The target is a ribosomal subunit interface protein from Chitinophagales, possibly a single domain of it.

Target sequence: MDIIIQSLGFKASDHLEGYIREKLGKLNPSEHVIRANVMLFQGPNRSTPNDYCEIRLEVPGNDHFVKEQSTQFEQSVDSAVNKLQQMLRKQKEKQVDHFQGRHN

Starting nanobody, numbered sequentially along the chain: QVQLQESGGGLVQAGGSLRLSCAASGSVSNIYVTDWDRQAPGKQRELVATIMSSGLTEYADSVKGRFTISRDNAKNTVYLQMNSLKPEDTAVYYCNALIILRNGNAEWYWGQGTQVTVSS

Predicted complex (target, then binder):
Amino acid sequence: MDIIIQSLGFKASDHLEGYIREKLGKLNPSEHVIRANVMLFQGPNRSTPNDYCEIRLEVPGNDHFVKEQSTQFEQSVDSAVNKLQQMLRKQKEKQVDHFQGRHN
Amino acid sequence: QVQLQESGGGLVQAGGSLRLSCAASGSVSNIYVTDWDRQAPGKQRELVATIMSSGLTEYADSVKGRFTISRDNAKNTVYLQMNSLKPEDTAVYYCNALIILRNGNAEWYWGQGTQVTVSS
Repeated sequence: MDIIIQSLGFKASDHLEGYIREKLGKLNPSEHVIRANVMLFQGPNRSTPNDYCEIRLEVPGNDHFVKEQSTQFEQSVDSAVNKLQQMLRKQKEKQVDHFQGRHN
Repeated sequence: QVQLQESGGGLVQAGGSLRLSCAASGSVSNIYVTDWDRQAPGKQRELVATIMSSGLTEYADSVKGRFTISRDNAKNTVYLQMNSLKPEDTAVYYCNALIILRNGNAEWYWGQGTQVTVSS
């Protein structure tokens, strides 16, 4: 999996970049993730920390997009990765449900 | 040297529609994020809608299904289509954008706001 990390309007610390790579490295390898494009930015309110993380996850056949915000970038990354894992799991569950003839 | 200019506000009856525009001019390379915020009298400024350069959109629960945010990259303009307007949508609407400048720097810019008044 290729990981591209960009930050807009600031320079992300080595610690934050390492944190992101570690969290993304724990995504399920069987999902054949090609690339994770991570964009970090702060919101317009400088007096209220508003740390955003957008991730475009490239998988065969389609991309997954998440955007999370929190008071710290690490929390936003955690939320984004967790949501991506849920999206990947839901995609698999839809395939199983459809194959087993469930209707709803 | 970037300016954001909102337009399209005005007075409209409940149930009506308005389309707001947020046009960016100056040394713009790309608009990465555009937020539409609003502030009603006596209320805090709240996020209404967001569009990312990726096409990802998000809406406040109070406007989901009624408002649509969209973008025209050729014009460096973001739109907010507001349908089924209610008196509680009355506010000053602001656009805020994270803009990537031609020199590669990225900065937030703010518009001055446009008034939307919905009469009952």

Every structure and outcome here comes from computer prediction, and none has been confirmed by experiment.

## Variant 1: Asp35 to Glu, Glu58 to Arg

Changing the binder's Asp35 to Glu and Glu58 to Arg is predicted to impair binding severely. In the starting design, Asp35 in CDR1 only grazes the target's Pro44, while Glu58 in CDR2 forms a salt bridge with the target's Lys67. The variant cannot be placed reliably, so its contacts are unknown. A long, positive arginine facing a lysine is a plausible problem, though the pair doesn't isolate it. The starting design remains the running best.

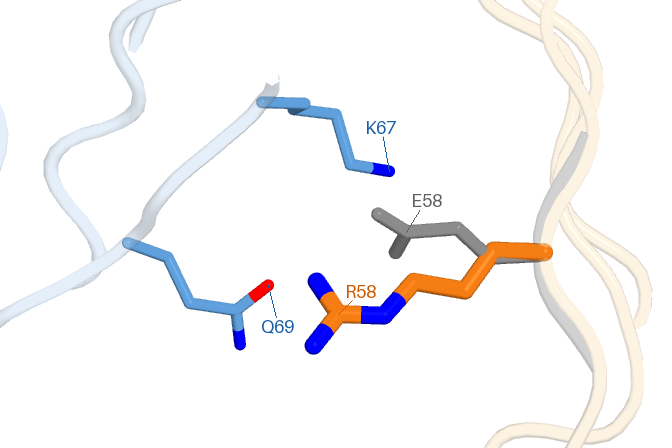
Glu58 to Arg near the target's Lys67 and Gln69, overlaid on the earlier pose, with the old side chain gray, the new one orange and target residues blue. Only one of the repeated predictions is pictured each time, with dashes for its possible hydrogen bonds; the description keeps to bonds found in a majority of the models.

## Variant 2: Leu56 to Thr, Ala106 to Tyr

After changing Leu56 to Thr and Ala106 to Tyr, the predicted affinity is much lower. Leu56 in CDR2 originally rests against the target's Lys67, and Ala106 in CDR3 against its Leu8. No dependable pose emerges. Threonine may offer too little reach, or tyrosine may be too large for the space beside Leu8. Neither is kept.

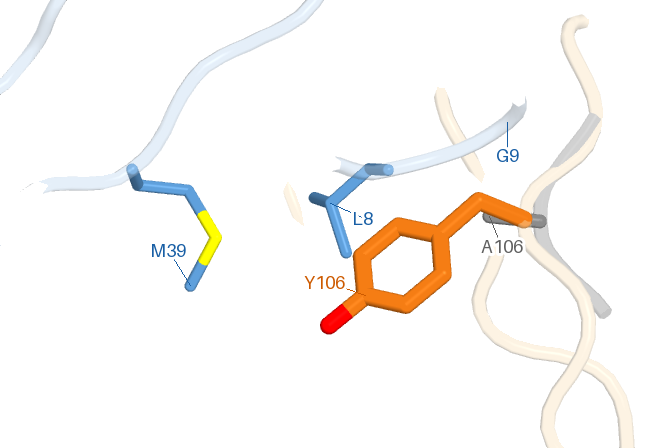
Ala106 to Tyr, overlaid on the earlier pose, with the target's Leu8, Gly9 and Met39.

## Variant 3: Glu58 to Tyr

Glu58 to Tyr vs. the running best: predicted to be much weaker, with no trustworthy pose. A neutral ring cannot form the salt bridge to the target's Lys67, and it needs more room than glutamate. This result alone can't separate charge from size. Glu58 stays.

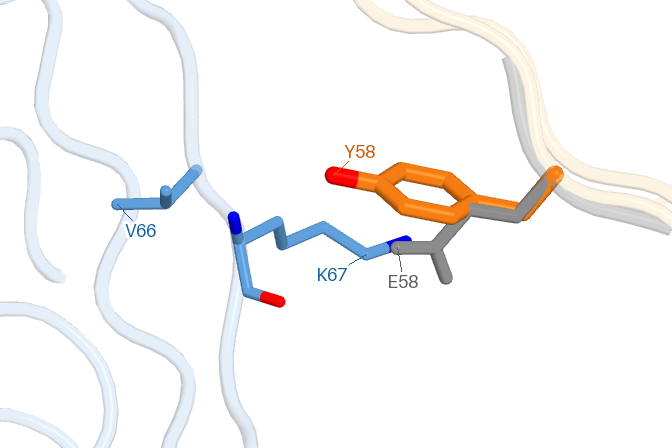
Glu58 to Tyr, overlaid on the earlier pose, with the target's Val66 and Lys67.

## Variant 4: Ser53 to Pro, Ser54 to Phe

Changing Ser53 to Pro and Ser54 to Phe, both in CDR2, is predicted to improve binding. Ser53 has no consistent contact, whereas Pro53 sits against the target's Met39 and Phe41. Ser54 touches the target's Phe65 and hydrogen bonds to its Glu54. Phe54 keeps both partners, bonding to Glu54 through the backbone, and also spreads over the target's Asn37, Val38, Met39 and Arg56.

The binder's Leu56 gains a backbone hydrogen bond to the target's Glu54, while its Tyr32 loses both a bond to that glutamate and contact with Phe41. Covering more of the target's strands with nonpolar side chains seems to outweigh those losses. Both changes enter the running best.

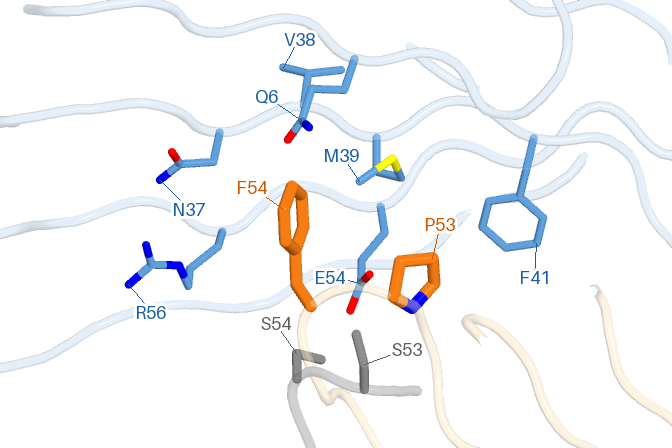
Ser53 to Pro and Ser54 to Phe, with target residues including Asn37, Met39, Phe41, Glu54 and Arg56.

## Variant 5: Glu58 to Trp, Gly104 to Leu

After changing Glu58 to Trp and Gly104 to Leu, the expected affinity is far lower, and the binding position is uncertain. Tryptophan replaces the partner of the target's Lys67 with another bulky ring. Gly104 in CDR3 only brushes the target's Gly9, but leucine there could restrict the loop's shape. Either could be responsible, and both are dropped.

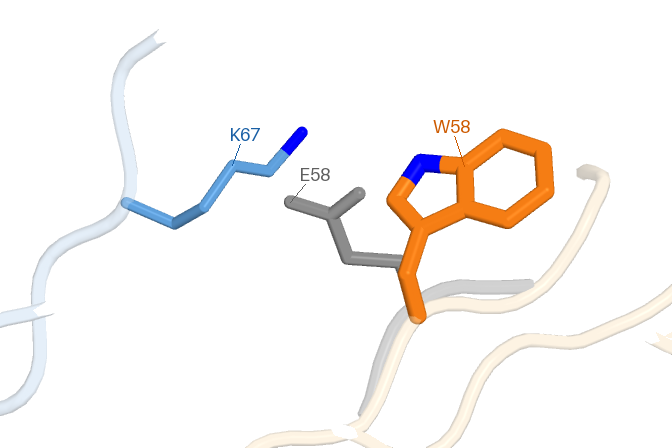
Glu58 to Trp, overlaid on the earlier pose, beside the target's Lys67.

## Variant 6: Asp35 to Glu

Asp35 to Glu vs. the running best: predicted to be stronger. Asp35 has no stable contact in this background, while Glu35 reaches the target's Pro44. The charge is unchanged, so the extra methylene likely helps by closing a gap. This also points to Arg58 as the trouble in variant 1, although the background differs. Glu35 is carried forward.

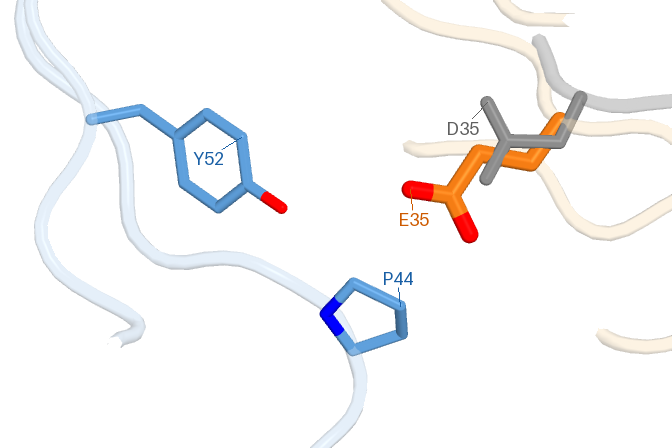
Asp35 to Glu, with the target's Pro44 and Tyr52.

## Variant 7: Phe54 to Asn, Leu56 to Asn

Changing Phe54 to Asn and Leu56 to Asn is expected to impair binding badly. In the running best, Phe54 covers its broad patch, now including the target's Ile55, and Leu56 lies along the target's Phe65, Val66 and Lys67. The variant has no reliable pose. Short polar amides likely cannot cover the same surface, though the blame can't be divided between them. Neither is kept.

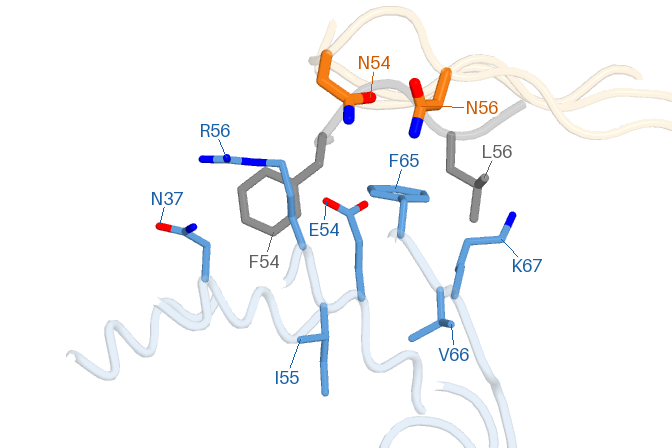
Phe54 to Asn and Leu56 to Asn, with target residues including Asn37, Glu54, Arg56, Phe65 and Lys67.

## Variant 8: Val33 to Phe, Phe54 to Met

After changing Val33 to Phe and Phe54 to Met, the modelled affinity is much lower. Phe33 in CDR1 keeps valine's contact with the target's Phe41 and adds its Tyr52. Met54 retains the backbone hydrogen bond but loses the target's Val38 and Phe65. A flexible chain may fill this patch less well than a flat ring, and Phe33 may carry its own cost. Both are discarded.

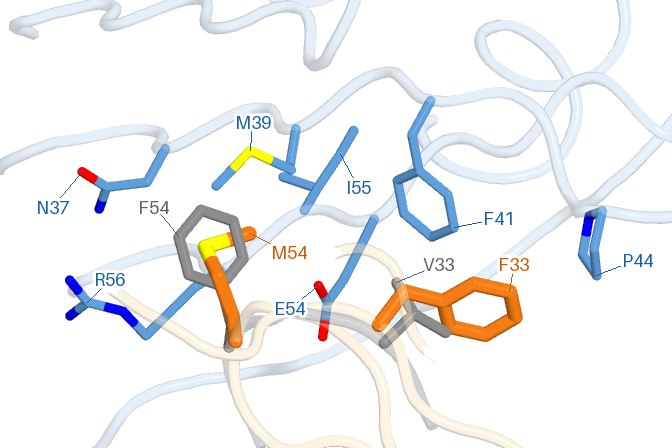
Val33 to Phe and Phe54 to Met, with target residues including Asn37, Met39, Phe41, Glu54 and Arg56.

## Variant 9: Pro53 to Ser, Leu98 to Trp

Pro53 to Ser with Leu98 to Trp vs. the running best: computed to be far weaker. Ser53 trades contact with the target's Met39 and Phe41 for hydrogen bonds to its Glu54, and the binder's Leu56 loses its backbone bond to that residue. Trp98 in CDR3 touches the target's Leu8 and Phe41, as leucine does, and adds a bond to the backbone of its Gln42. The new hydrogen bonds apparently don't make up for losing proline, accommodating tryptophan, or both. The running best stands.

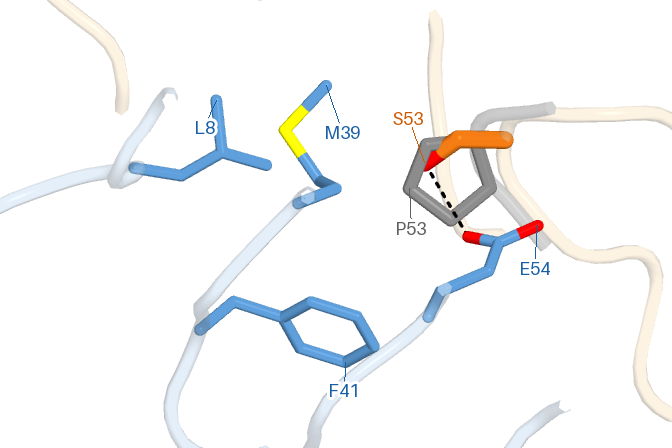
Pro53 to Ser, with the target's Leu8, Met39, Phe41 and Glu54.

## Variant 10: Tyr32 to Arg, Glu58 to Pro

Changing Tyr32 to Arg and Glu58 to Pro is predicted to make little difference to binding. Arg32 in CDR1 keeps tyrosine's contact with the target's Leu8 but loses Met39. Pro58 gives up the salt bridge and only skims the target's Lys67, while the binder's Trp108 gains contact with the target's Phe41. Unless these effects cancel, the salt bridge is dispensable, and bulk may better explain the earlier results at position 58. Neither change is adopted.

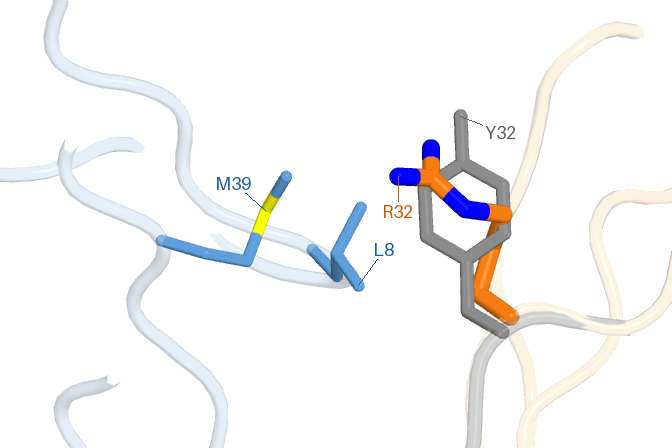
Tyr32 to Arg, with the target's Leu8 and Met39.

## Variant 11: Glu58 to Tyr in the newer background

After changing Glu58 to Tyr, now alongside Glu35, Pro53 and Phe54, the predicted affinity is again much lower. This time there is a pose: Tyr58 leans on the target's Lys67 without a salt bridge, and the binder's Met52 picks up the target's Tyr52. Since the proline variant also lacks the bridge, a poorly accommodated ring is a reasonable inference, though the contacts don't show it. Glu58 stays.

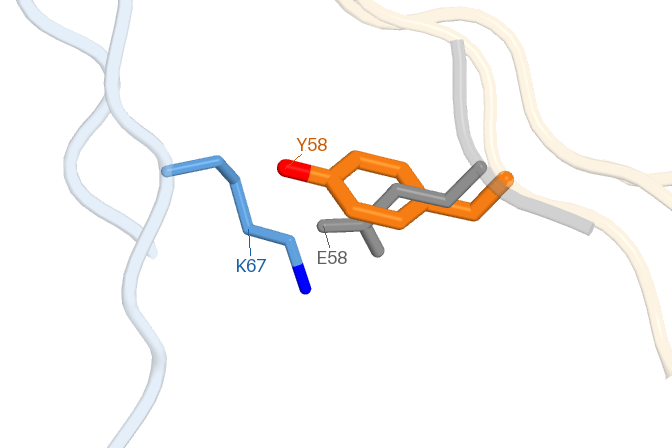
Glu58 to Tyr beside the target's Lys67.

## Variant 12: Tyr32 to Phe, Ala106 to Leu

Tyr32 to Phe with Ala106 to Leu vs. the running best: expected to be much weaker. Phe32 keeps the target's Leu8 and loses Met39, but so does Arg32 in variant 10, with no overall penalty. Leu106 extends beyond Leu8 to the target's Gly9, while the binder's Leu98 loses contact with Leu8. The larger residue at 106 may be pushing the two surfaces apart. Both changes are dropped.

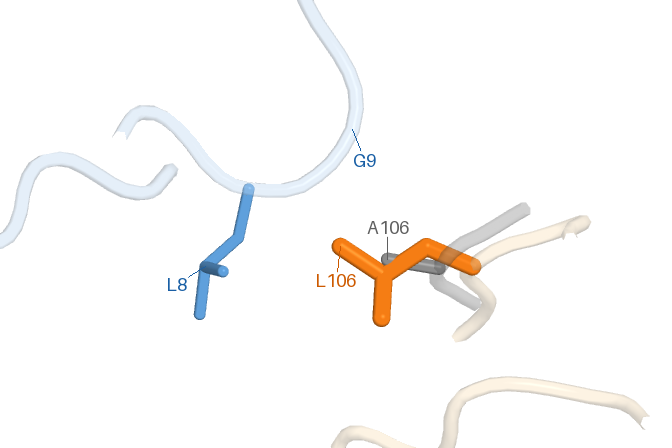
Ala106 to Leu, with the target's Leu8 and Gly9.

## Variant 13: Pro53 to Tyr, Leu98 to Val

Changing Pro53 to Tyr and Leu98 to Val is predicted to impair binding greatly. Both positions lose the target's Phe41. Tyr53 keeps Met39 and gains a backbone hydrogen bond to the target's Glu54, while the shorter Val98 reaches only Leu8. The binder's Leu56 also loses its backbone bond and its contacts with the target's Val66 and Lys67. Uncovering Phe41 and shifting CDR2 are plausible causes, and neither change is kept.

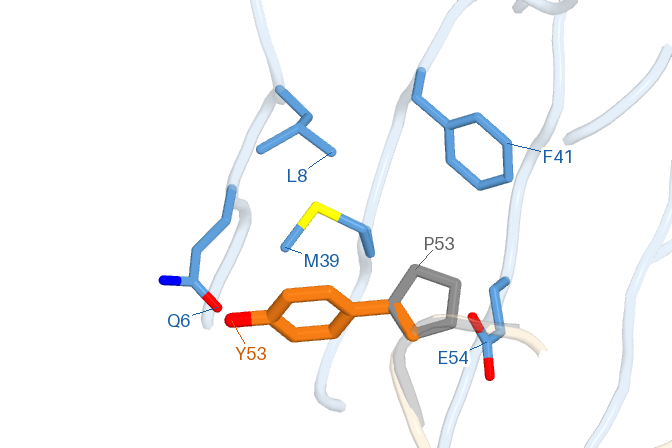
Pro53 to Tyr, with the target's Gln6, Leu8, Met39, Phe41 and Glu54.

## Variant 14: Phe54 to Trp

After changing Phe54 to Trp, the computed affinity is far lower. Tryptophan touches the same target residues as phenylalanine and keeps the backbone hydrogen bond. Elsewhere, the binder's Leu56 loses its bond to the target's Glu54, and its Met52 gains the target's Tyr52. These small shifts hardly explain so large a drop, though the bigger ring may seat the loop differently. Phe54 stays.

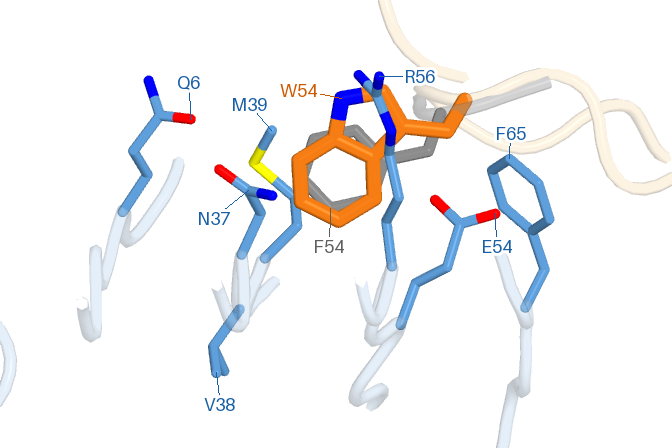
Phe54 to Trp, with target residues including Asn37, Met39, Glu54, Arg56 and Phe65.

## Variant 15: Leu56 to Gln, Ile100 to Val

Leu56 to Gln with Ile100 to Val vs. the running best: predicted to be stronger. Gln56 keeps the target's Phe65 but gives up Val66, Lys67 and the backbone bond to Glu54. The binder's Met52 also loses contact with that glutamate. Val100 in CDR3, like isoleucine, only grazes the target's Leu8. The contacts don't explain the gain, and neither change can be credited alone. Both are carried forward.

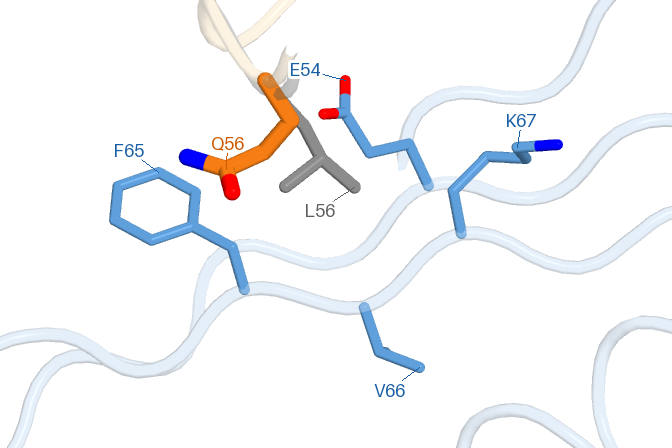
Leu56 to Gln, with the target's Glu54, Phe65, Val66 and Lys67.

## Variant 16: Phe54 to Thr

Changing Phe54 to Thr is expected to impair binding severely, and no convincing pose remains. Threonine is likely too small to span the target's surface from Asn37 and Met39 across to Arg56 and Phe65. Together with the tryptophan result, this suggests a narrow preference for phenylalanine's size and shape. Phe54 is retained.

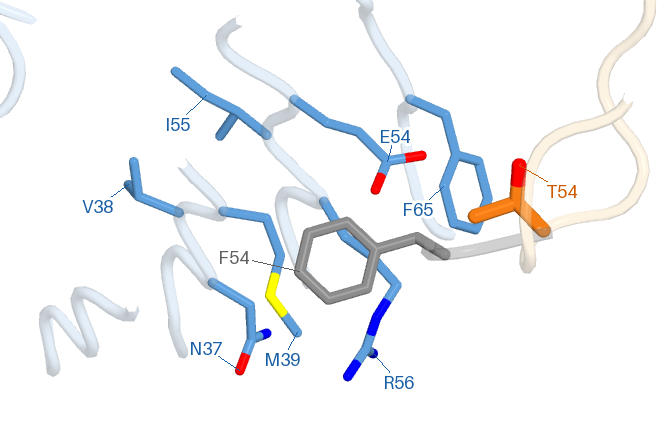
Phe54 to Thr, with target residues including Asn37, Met39, Glu54, Arg56 and Phe65.

## Variant 17: Leu98 to Phe, Ala106 to Leu

After changing Leu98 to Phe and Ala106 to Leu, the predicted affinity is much lower. Phe98 keeps leucine's contacts with the target's Leu8 and Phe41, and Leu106 again adds the target's Gly9. No contact is lost, so the cause isn't evident, but enlarging both residues around Leu8 could crowd it. Neither is kept.

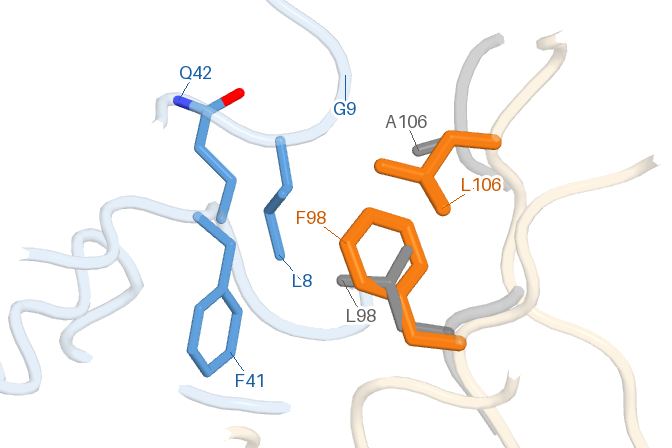
Leu98 to Phe and Ala106 to Leu, with the target's Leu8, Gly9, Phe41 and Gln42.

## Variant 18: Val33 to Phe

Val33 to Phe vs. the running best: predicted to be weaker. Phe33 touches the target's Phe41 just as valine does, but the binder's Met52 loses its own contact there. The ring seems to displace a neighbor without adding a partner, so it may also contribute to the drop in variant 8. Val33 stays.

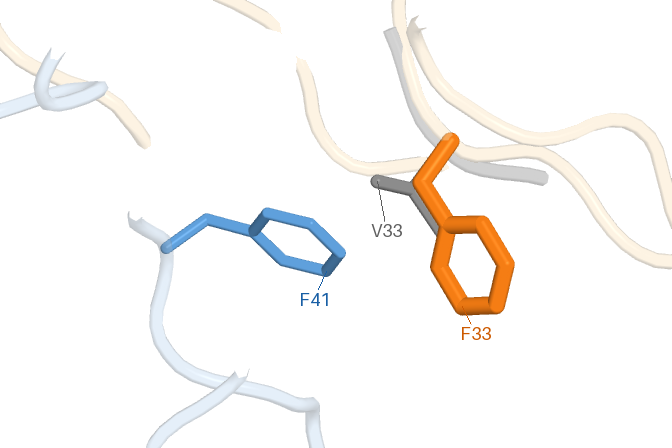
Val33 to Phe beside the target's Phe41.

## What the predictions favor

The best design overall is variant 15, carrying Asp35 to Glu, Ser53 to Pro, Ser54 to Phe, Leu56 to Gln and Ile100 to Val. It is predicted to bind far better than the starting nanobody, with moderate confidence in the modelled interface.

Final sequence: QVQLQESGGGLVQAGGSLRLSCAASGSVSNIYVTEWDRQAPGKQRELVATIMPFGQTEYADSVKGRFTISRDNAKNTVYLQMNSLKPEDTAVYYCNALIVLRNGNAEWYWGQGTQVTVSS

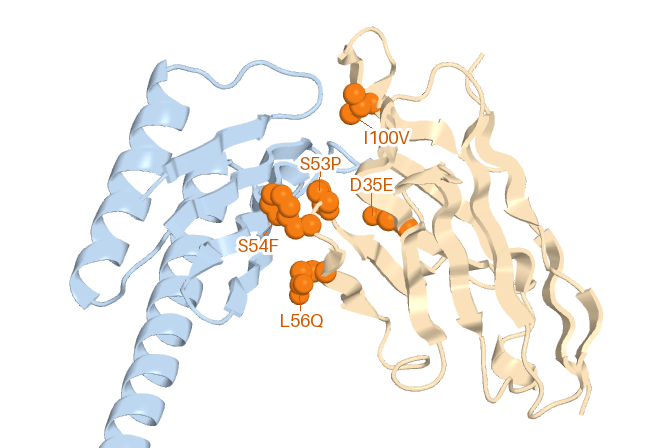
The whole final complex, with the target pale blue, the binder pale orange and the side chains that differ from the start as orange spheres.

The predictions favor modestly sized nonpolar side chains over the target's Leu8, Met39 and Phe41, supplied by the binder's Val33, Met52, Pro53, Leu98 and Ala106, with Tyr32 alongside. The clearest preference is for phenylalanine at binder position 54, lying across the target's strands with a backbone hydrogen bond to the target's Glu54.

Around that core, the binder's Trp108, which is never varied, bonds to the backbone of the target's Gln42 and covers Gly43 and Pro44. Glutamate is preferred to aspartate at binder position 35, although its Pro44 contact is not evident in the final model. Gln56, beside the target's Phe65, is favored as a pair with Val100. Glu58 suits the target's Lys67, though proline appears tolerable when paired with Arg32.

The main things to avoid are a ring at binder position 33, large side chains at 58, and a smaller or larger residue in place of Phe54. Replacing Pro53 or Leu98 and enlarging Ala106 also look unfavorable, but that evidence comes only from paired changes. On this target, an added contact or hydrogen bond is not enough by itself to raise predicted affinity.